Mutating a minibinder against a protein-tyrosine-phosphatase

The target is a protein-tyrosine-phosphatase from Gammaproteobacteria.

Target sequence: MDSVLVVCTANICRSPLAEVVLREALPKVAVESAGVAALVDESADPNARAVALEHGLDVSSHIARQIDAQLILQNELVLAMDAQQINWIVQQFPHARGRVFLLGHWSNESEVPDPYRLPIETFRDVFSLIEEYAAQWRARVG

Starting binder sequence: SRAELDAEERRLVADFKRKNARLDRLRRIVRASGSPELMERIYDLHDAVVARFFARKAEIDEAKRRQ

Backbone model:
Amino acid sequence: MDSVLVVCTANICRSPLAEVVLREALPKVAVESAGVAALVDESADPNARAVALEHGLDVSSHIARQIDAQLILQNELVLAMDAQQINWIVQQFPHARGRVFLLGHWSNESEVPDPYRLPIETFRDVFSLIEEYAAQWRARVG
Amino acid sequence: SRAELDAEERRLVADFKRKNARLDRLRRIVRASGSPELMERIYDLHDAVVARFFARKAEIDEAKRRQ
């Protein structure tokens, strides 16, 4: 497995964090991110940036972008935060069926809650989940 | 019927895409104006569009499962 696309709604909170965490956990894998309803051209959320920095990770160059057919075709694995995102992706890109999973797939299909516009403590909780789930993917595919 | 639910879903997705595209354009215009209050309203509007879409999508998905 050589490529992963990680997806959330806006591509400013969860997926920028998941992108850098997965890139560190899977250093031989190309990792990118996108949103199903992206705030196109926005930087990562300030709280996401702050939490990444607490862990020595940098999302300052992140630019939000909308998921499209090319991103789906270029990535062998697609990881989403919740079932609604999976359903949307599979409906829009039927050929992705079978390649789209939750980031929390190995934790009983657990979802990653949306921290958008919530206090930084929520972003820290989300980051911890992302770390846990990324480690589980590393154990299976790494 | 399943055909009616599929058609409604297609309309819902098309409307969602149109609203997102319009909000992307509006956000760029408002950002150039430098108004933090208008930017906040744009983010609120985006949130509402997304929330309404996923709520209605979930209702359609549930109705399809009952068929």

All structures and binding effects here are computed predictions, not measurements.

Step 1. Binder Asn20 only grazes target Ala37. What does N20L do?

Result: Predicted affinity rises, and this becomes the parent sequence. Leu20 packs against the alanine, whose methyl group probably suits a nonpolar neighbor.

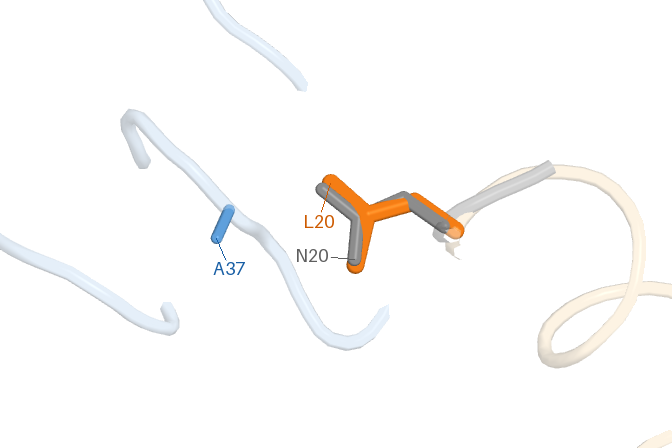
N20L beside target Ala37, with the old side chain gray, the new one orange and the target blue. Only one of the repeated predictions is pictured each time, with dashes for its possible hydrogen bonds; the discussion ignores those that don't recur across predictions.

Step 2. Binder Lys57 and Ala58 brush target Gln91 and Gln84 respectively, while Ser1 and Arg25 make no lasting contact. How does S1G+R25E+K57Y+A58D fare?

Result: It is a better predicted binder, and all four mutations stay. Tyr57 lies against target Trp88 and Gln91 and hydrogen-bonds to Gln91 and Gln92, while Asp58 bonds to target Gln84. These two probably supply the gain, though neither is tested alone.

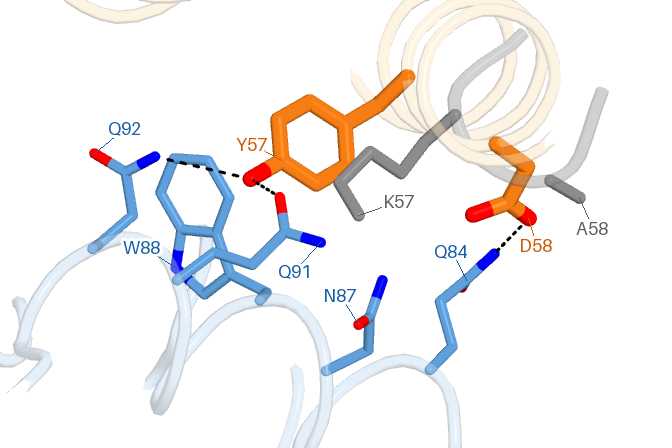
K57Y+A58D with target Gln84, Asn87, Trp88, Gln91 and Gln92.

Step 3. Binder Arg27 and Glu40 form salt bridges with target Glu42 and Arg117 respectively. His46 touches target Ala37 and Leu39, and Tyr57 rests on target Trp88. What follows from R27E+E40S+H46T+Y57F?

Result: Predicted affinity falls sharply, so the parent sequence stays. No reliable binding pose emerges; repulsion between Glu27 and target Glu42 may contribute.

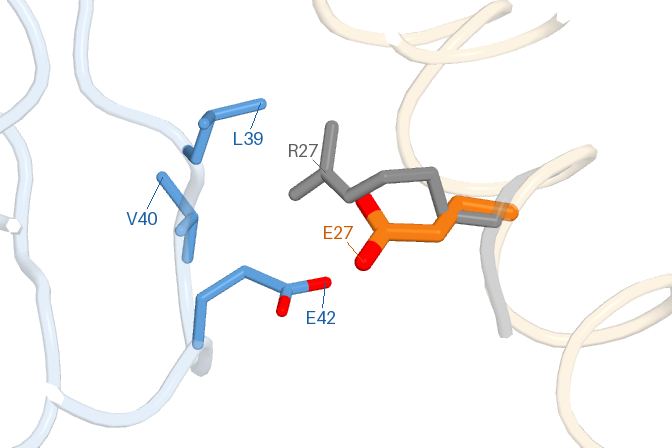
R27E overlaid on the earlier pose, near target Leu39, Val40 and Glu42.

Step 4. Binder Arg27, Arg31 and Tyr43 all engage target Glu42, while Tyr57 meets target Trp88. What about R27K+R31H+Y43N+Y57L?

Result: This is a far poorer predicted binder, with no dependable pose. Removing two aromatic rings may weaken both patches together.

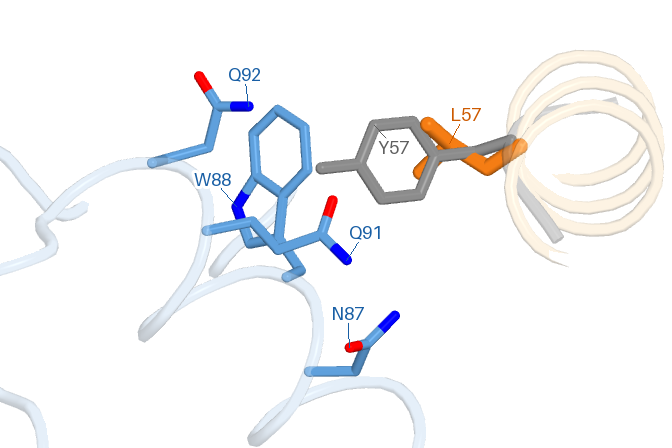
Y57L overlaid on the earlier pose, near target Trp88 and Gln91.

Step 5. Binder Val50, on the second helix, sits against target Ala37. How does V50H compare?

Result: Predicted affinity falls steeply. His50 touches target Thr9 as well as Ala37, but its larger, polar ring probably fits this spot badly.

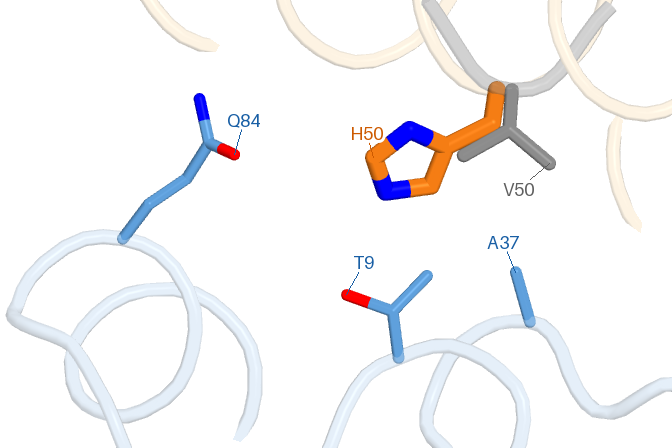
V50H with target Thr9, Ala37 and Gln84.

Step 6. Binder Asp24 touches target Val40, and Val50 touches target Ala37. What does D24N+V50E do?

Result: It gives a much poorer predicted binder. Asn24 gains a hydrogen bond to the target's Val40 backbone, but Glu50 lands against target Thr9 and near Asp114, whose like charge probably repels it.

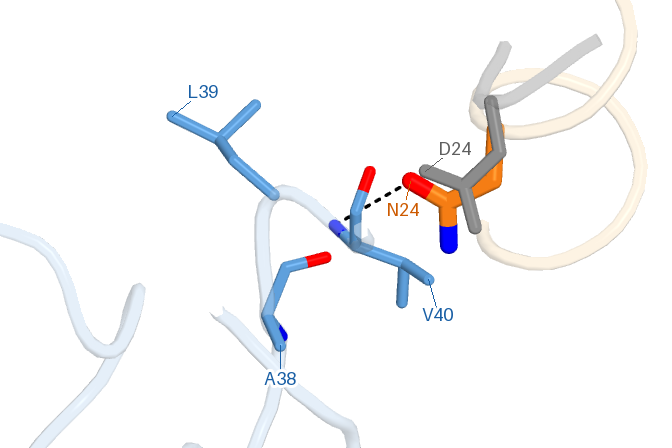
D24N with target Ala38, Leu39 and Val40.

Step 7. Binder Phe53 leans on target Trp88, whereas Arg22 has no regular partner. What comes of R22A+F53H?

Result: Predicted affinity rises, and both mutations join the parent sequence. His53 keeps the tryptophan contact, which binder Phe16 now shares. The smaller ring may allow closer packing, though neither mutation is isolated.

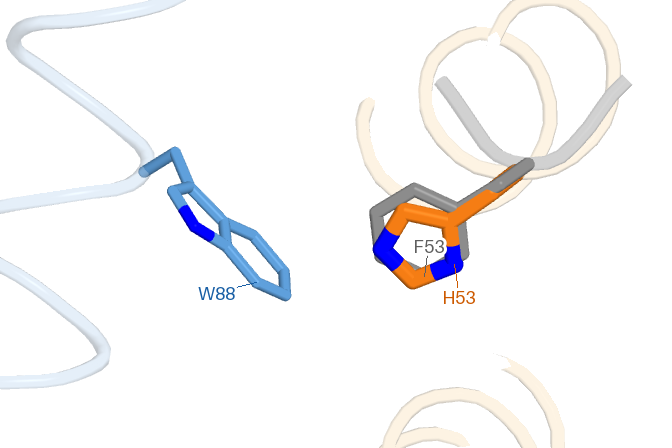
F53H beside target Trp88.

Step 8. Binder Tyr43 covers target Leu39 and Glu42 and hydrogen-bonds to the latter. What happens when Y43F removes its hydroxyl?

Result: Predicted affinity is about unchanged, and the parent sequence stays. Phe43 keeps the packing without the bond, suggesting that the ring matters more.

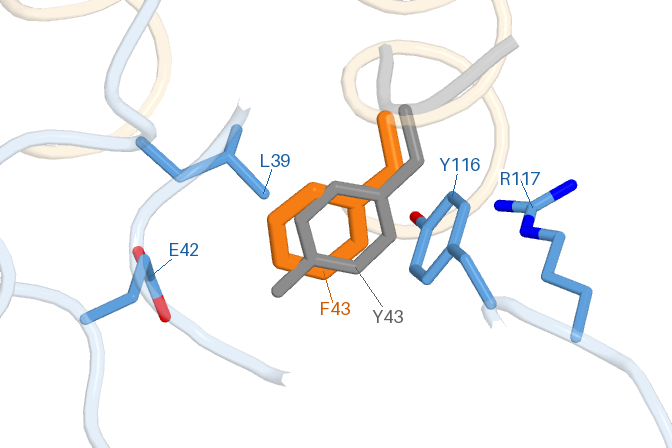
Y43F with target Leu39, Glu42, Tyr116 and Arg117.

Step 9. Binder Arg31 pairs with target Glu42, and Tyr57 contacts target Trp88, Gln91 and Gln92. How does R31N+Y57R fare?

Result: Predicted affinity falls a long way. Asn31 loses the salt bridge. Arg57 bonds to the target's Asn87 backbone and still touches Trp88 and Gln91, but may pack less well than a ring. Either change could be responsible.

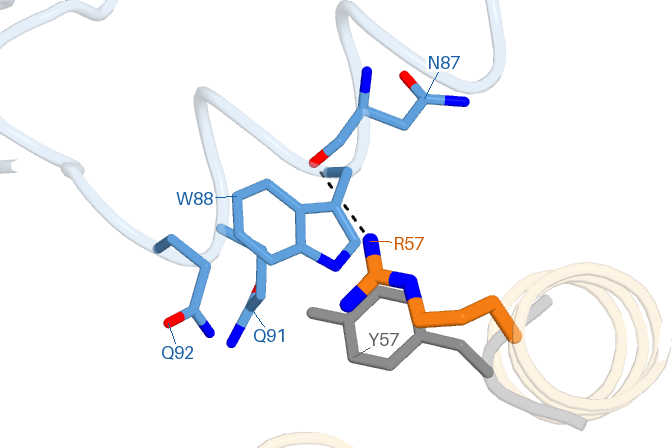
Y57R with target Asn87, Trp88, Gln91 and Gln92.

Step 10. Binder Arg31 engages target Glu42, His46 meets target Ala37 and Leu39, and Phe54 and Tyr57 share target Trp88. What about R31E+H46R+F54M+Y57V?

Result: The variant is a far poorer predicted binder and cannot be placed reliably. Charge reversal beside target Glu42 and lost aromatic packing are plausible causes.

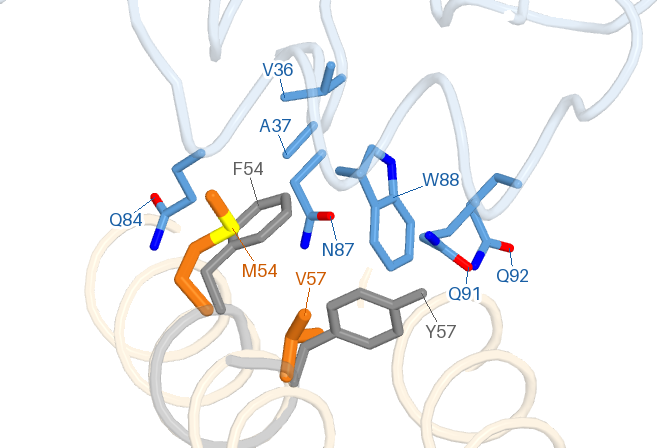
F54M+Y57V overlaid on the earlier pose, near target Val36, Gln84, Trp88 and Gln91.

Step 11. Binder Glu9 just reaches target Gln92. What does neutralizing it with E9Q do?

Result: Predicted affinity hardly moves, and the mutation is not kept. Gln9 skims target Gln91, probably too peripheral to matter; new hydrogen bonds to that glutamine from binder Tyr57 and Asp61 bring no evident benefit.

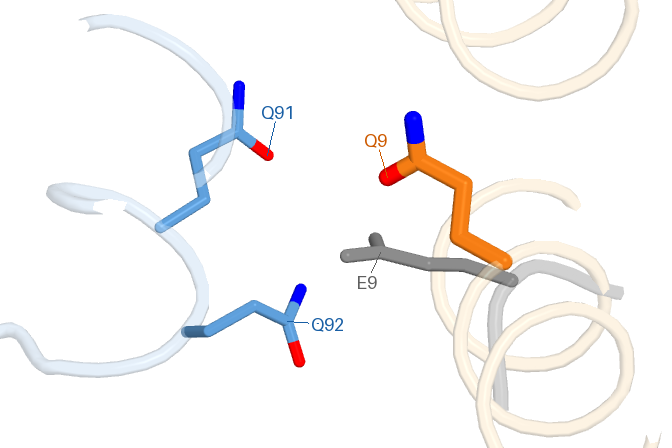
E9Q with target Gln91 and Gln92.

Step 12. Binder Val13 and Tyr57 both contact target Trp88 and Gln92, while Arg27 and Glu40 pair with target Glu42 and Arg117. How does V13A+R27Y+E40Y+Y57L compare?

Result: Predicted affinity falls heavily, leaving no trustworthy pose. Thinner packing around the tryptophan or the bulk of the new tyrosines might explain it.

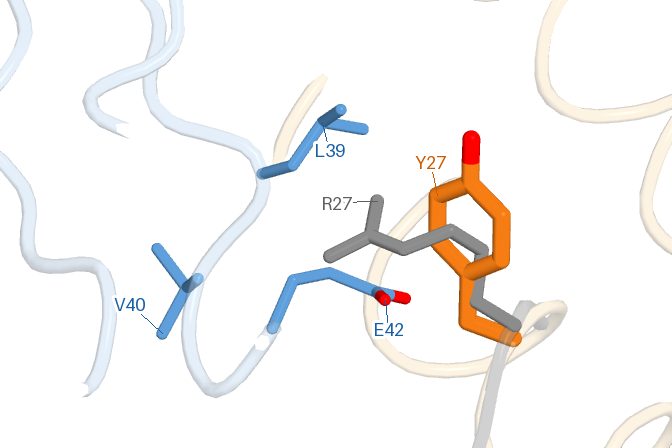
R27Y overlaid on the earlier pose, near target Leu39, Val40 and Glu42.

Step 13. Binder Leu20 touches target Ala37, while Arg27, Glu40 and Tyr57 hold the contacts just described. What follows from L20M+R27L+E40Q+Y57F?

Result: Predicted affinity stays roughly level, and the parent sequence stands. Two salt bridges go, but Met20, Leu27 and Phe57 still pack against target Ala37, Leu39 and Trp88 respectively. That packing, with a new bond from binder Arg31 to the target's Val40 backbone, may compensate.

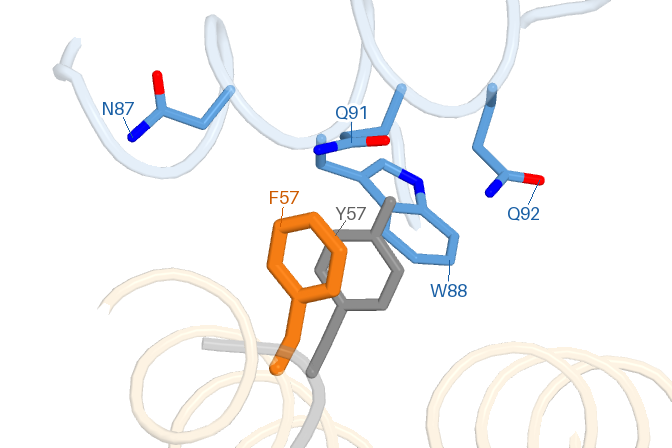
Y57F with target Asn87, Trp88, Gln91 and Gln92.

Step 14. Binder Asp6 has no consistent contact with the target. What does D6E do?

Result: Predicted affinity is essentially the same, so Asp6 stays. Glu6 keeps the charge and also finds no partner, which likely explains this.

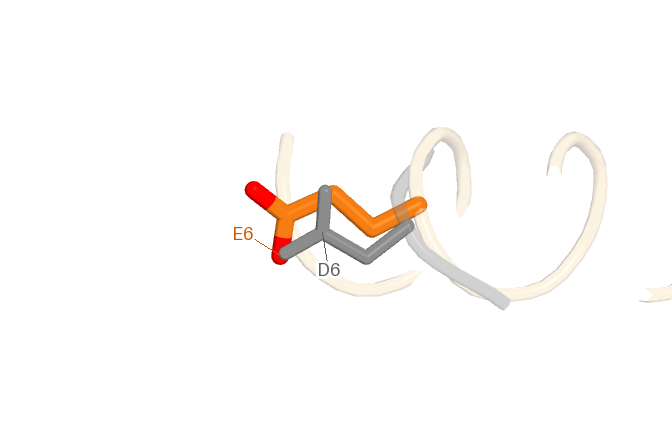
D6E, with no target residue near enough to draw.

Step 15. On the binder's first helix, Glu9 grazes target Gln92, Phe16 meets target Ala37 and Trp88, Lys17 lacks a stable partner, and Asp24 touches target Val40. What about E9Q+F16L+K17L+D24A?

Result: This better predicted binder becomes the parent sequence. Leu17 reaches target Gln66 and Ala24 stays on target Val40, while Gln9 and Leu16 make only glancing contacts. A less charged helix face may suit this surface; E9Q alone changes little.

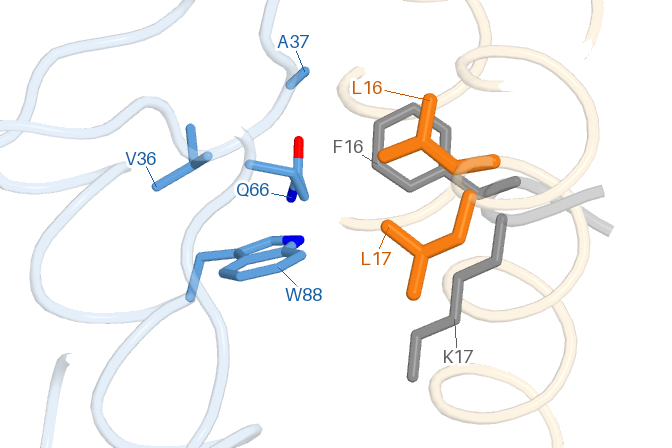
F16L+K17L with target Val36, Ala37, Gln66 and Trp88.

Step 16. Binder Gln9 brushes target Gln91, and Phe54 nestles among target Val36, Ala37, Gln84 and Trp88. How does Q9Y+F54Y fare?

Result: Predicted affinity falls sharply, and no convincing pose remains. The pocket may not accommodate Tyr54's hydroxyl, though Tyr9 could also contribute.

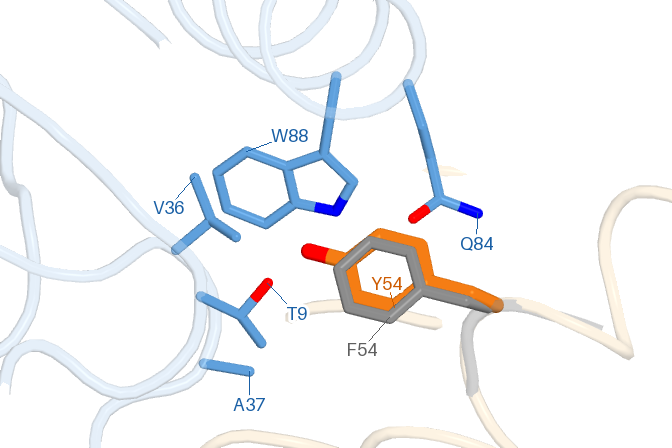
F54Y overlaid on the earlier pose, near target Val36, Ala37, Gln84 and Trp88.

Step 17. Binder Leu20 and Ala24 touch target Ala37 and Val40 respectively, while Tyr43 and His46 share target Leu39. What comes of L20M+A24L+Y43F+H46R?

Result: It is a much poorer predicted binder and docks differently. Leu24 moves to target Gln92 and Phe93, Arg46 bonds to target Ala38 and Gln66, and Phe43 loses contact. The larger Leu24 and Arg46 may not fit the original arrangement.

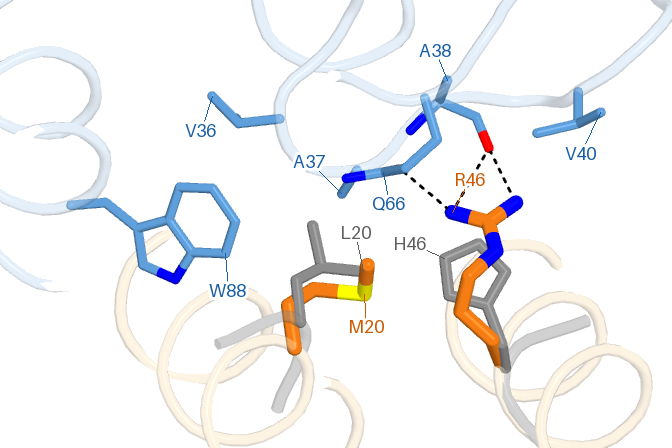
L20M+H46R with the old binder overlaid on the new pose, near target Ala37, Ala38, Gln66 and Trp88.

Step 18. Binder Tyr43 lies across target Leu39 and Glu42. What does Y43S do?

Result: Predicted affinity falls, so tyrosine stays. Ser43 loses both contacts and only skims target Tyr116 and Arg117. Since phenylalanine is tolerated here, the missing ring is the likely cause.

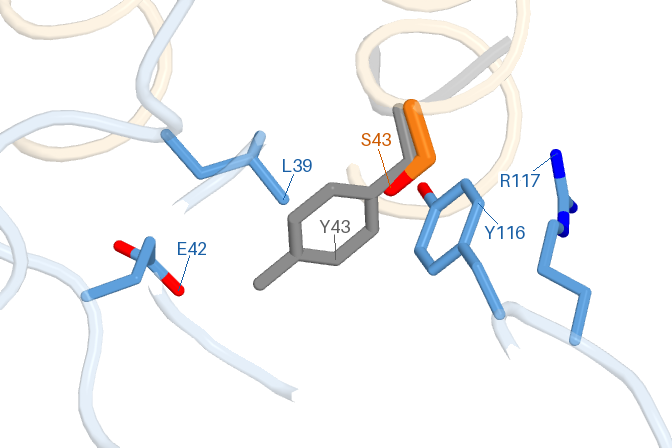
Y43S with target Leu39, Glu42, Tyr116 and Arg117.

The best design comes from step 15 and is a far better predicted binder than the start, with a confidently modelled interface.

Final binder sequence: GRAELDAEQRRLVADLLRKLAALAELRRIVRASGSPELMERIYDLHDAVVARHFARYDEIDEAKRRQ

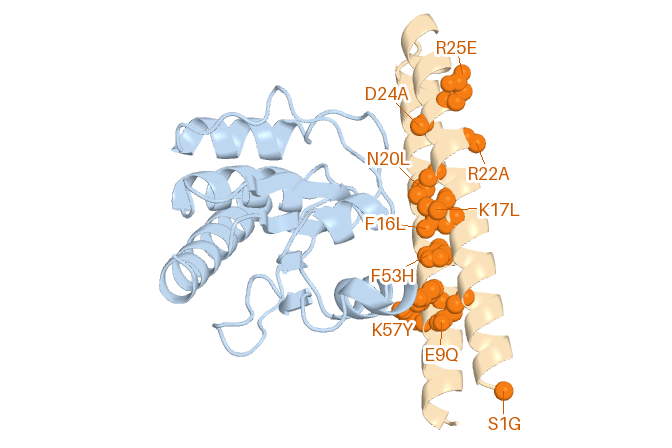
The final complex, with the target pale blue, the binder pale orange and side chains changed from the start as orange spheres.

The predictions favor a binder that packs against the target's Val36 to Val40 loop and its helical Trp88. Facing the loop, they favor nonpolar binder residues: Leu20, Val50, Phe54 and, as part of a group of mutations, Ala24. Binder position 43 does best with an aromatic ring over target Leu39. Around target Trp88, the best design uses Val13, His53 and a ring at 57, with Asp58, Asp61 and Lys64 hydrogen-bonding to nearby target amides.

Complementary charges complete the modelled interface: binder Arg27 and Arg31 face target Glu42, and binder Glu40, Asp44 and Asp47 face target Arg117, although the bridges from 27 and 40 are dispensable in one combination. The predictions argue against histidine at binder position 50 and serine at 43. On the weaker evidence of combined mutations, they also disfavor acids at 27, 31 or 50, tyrosine at 54 and nonaromatic replacements at 57.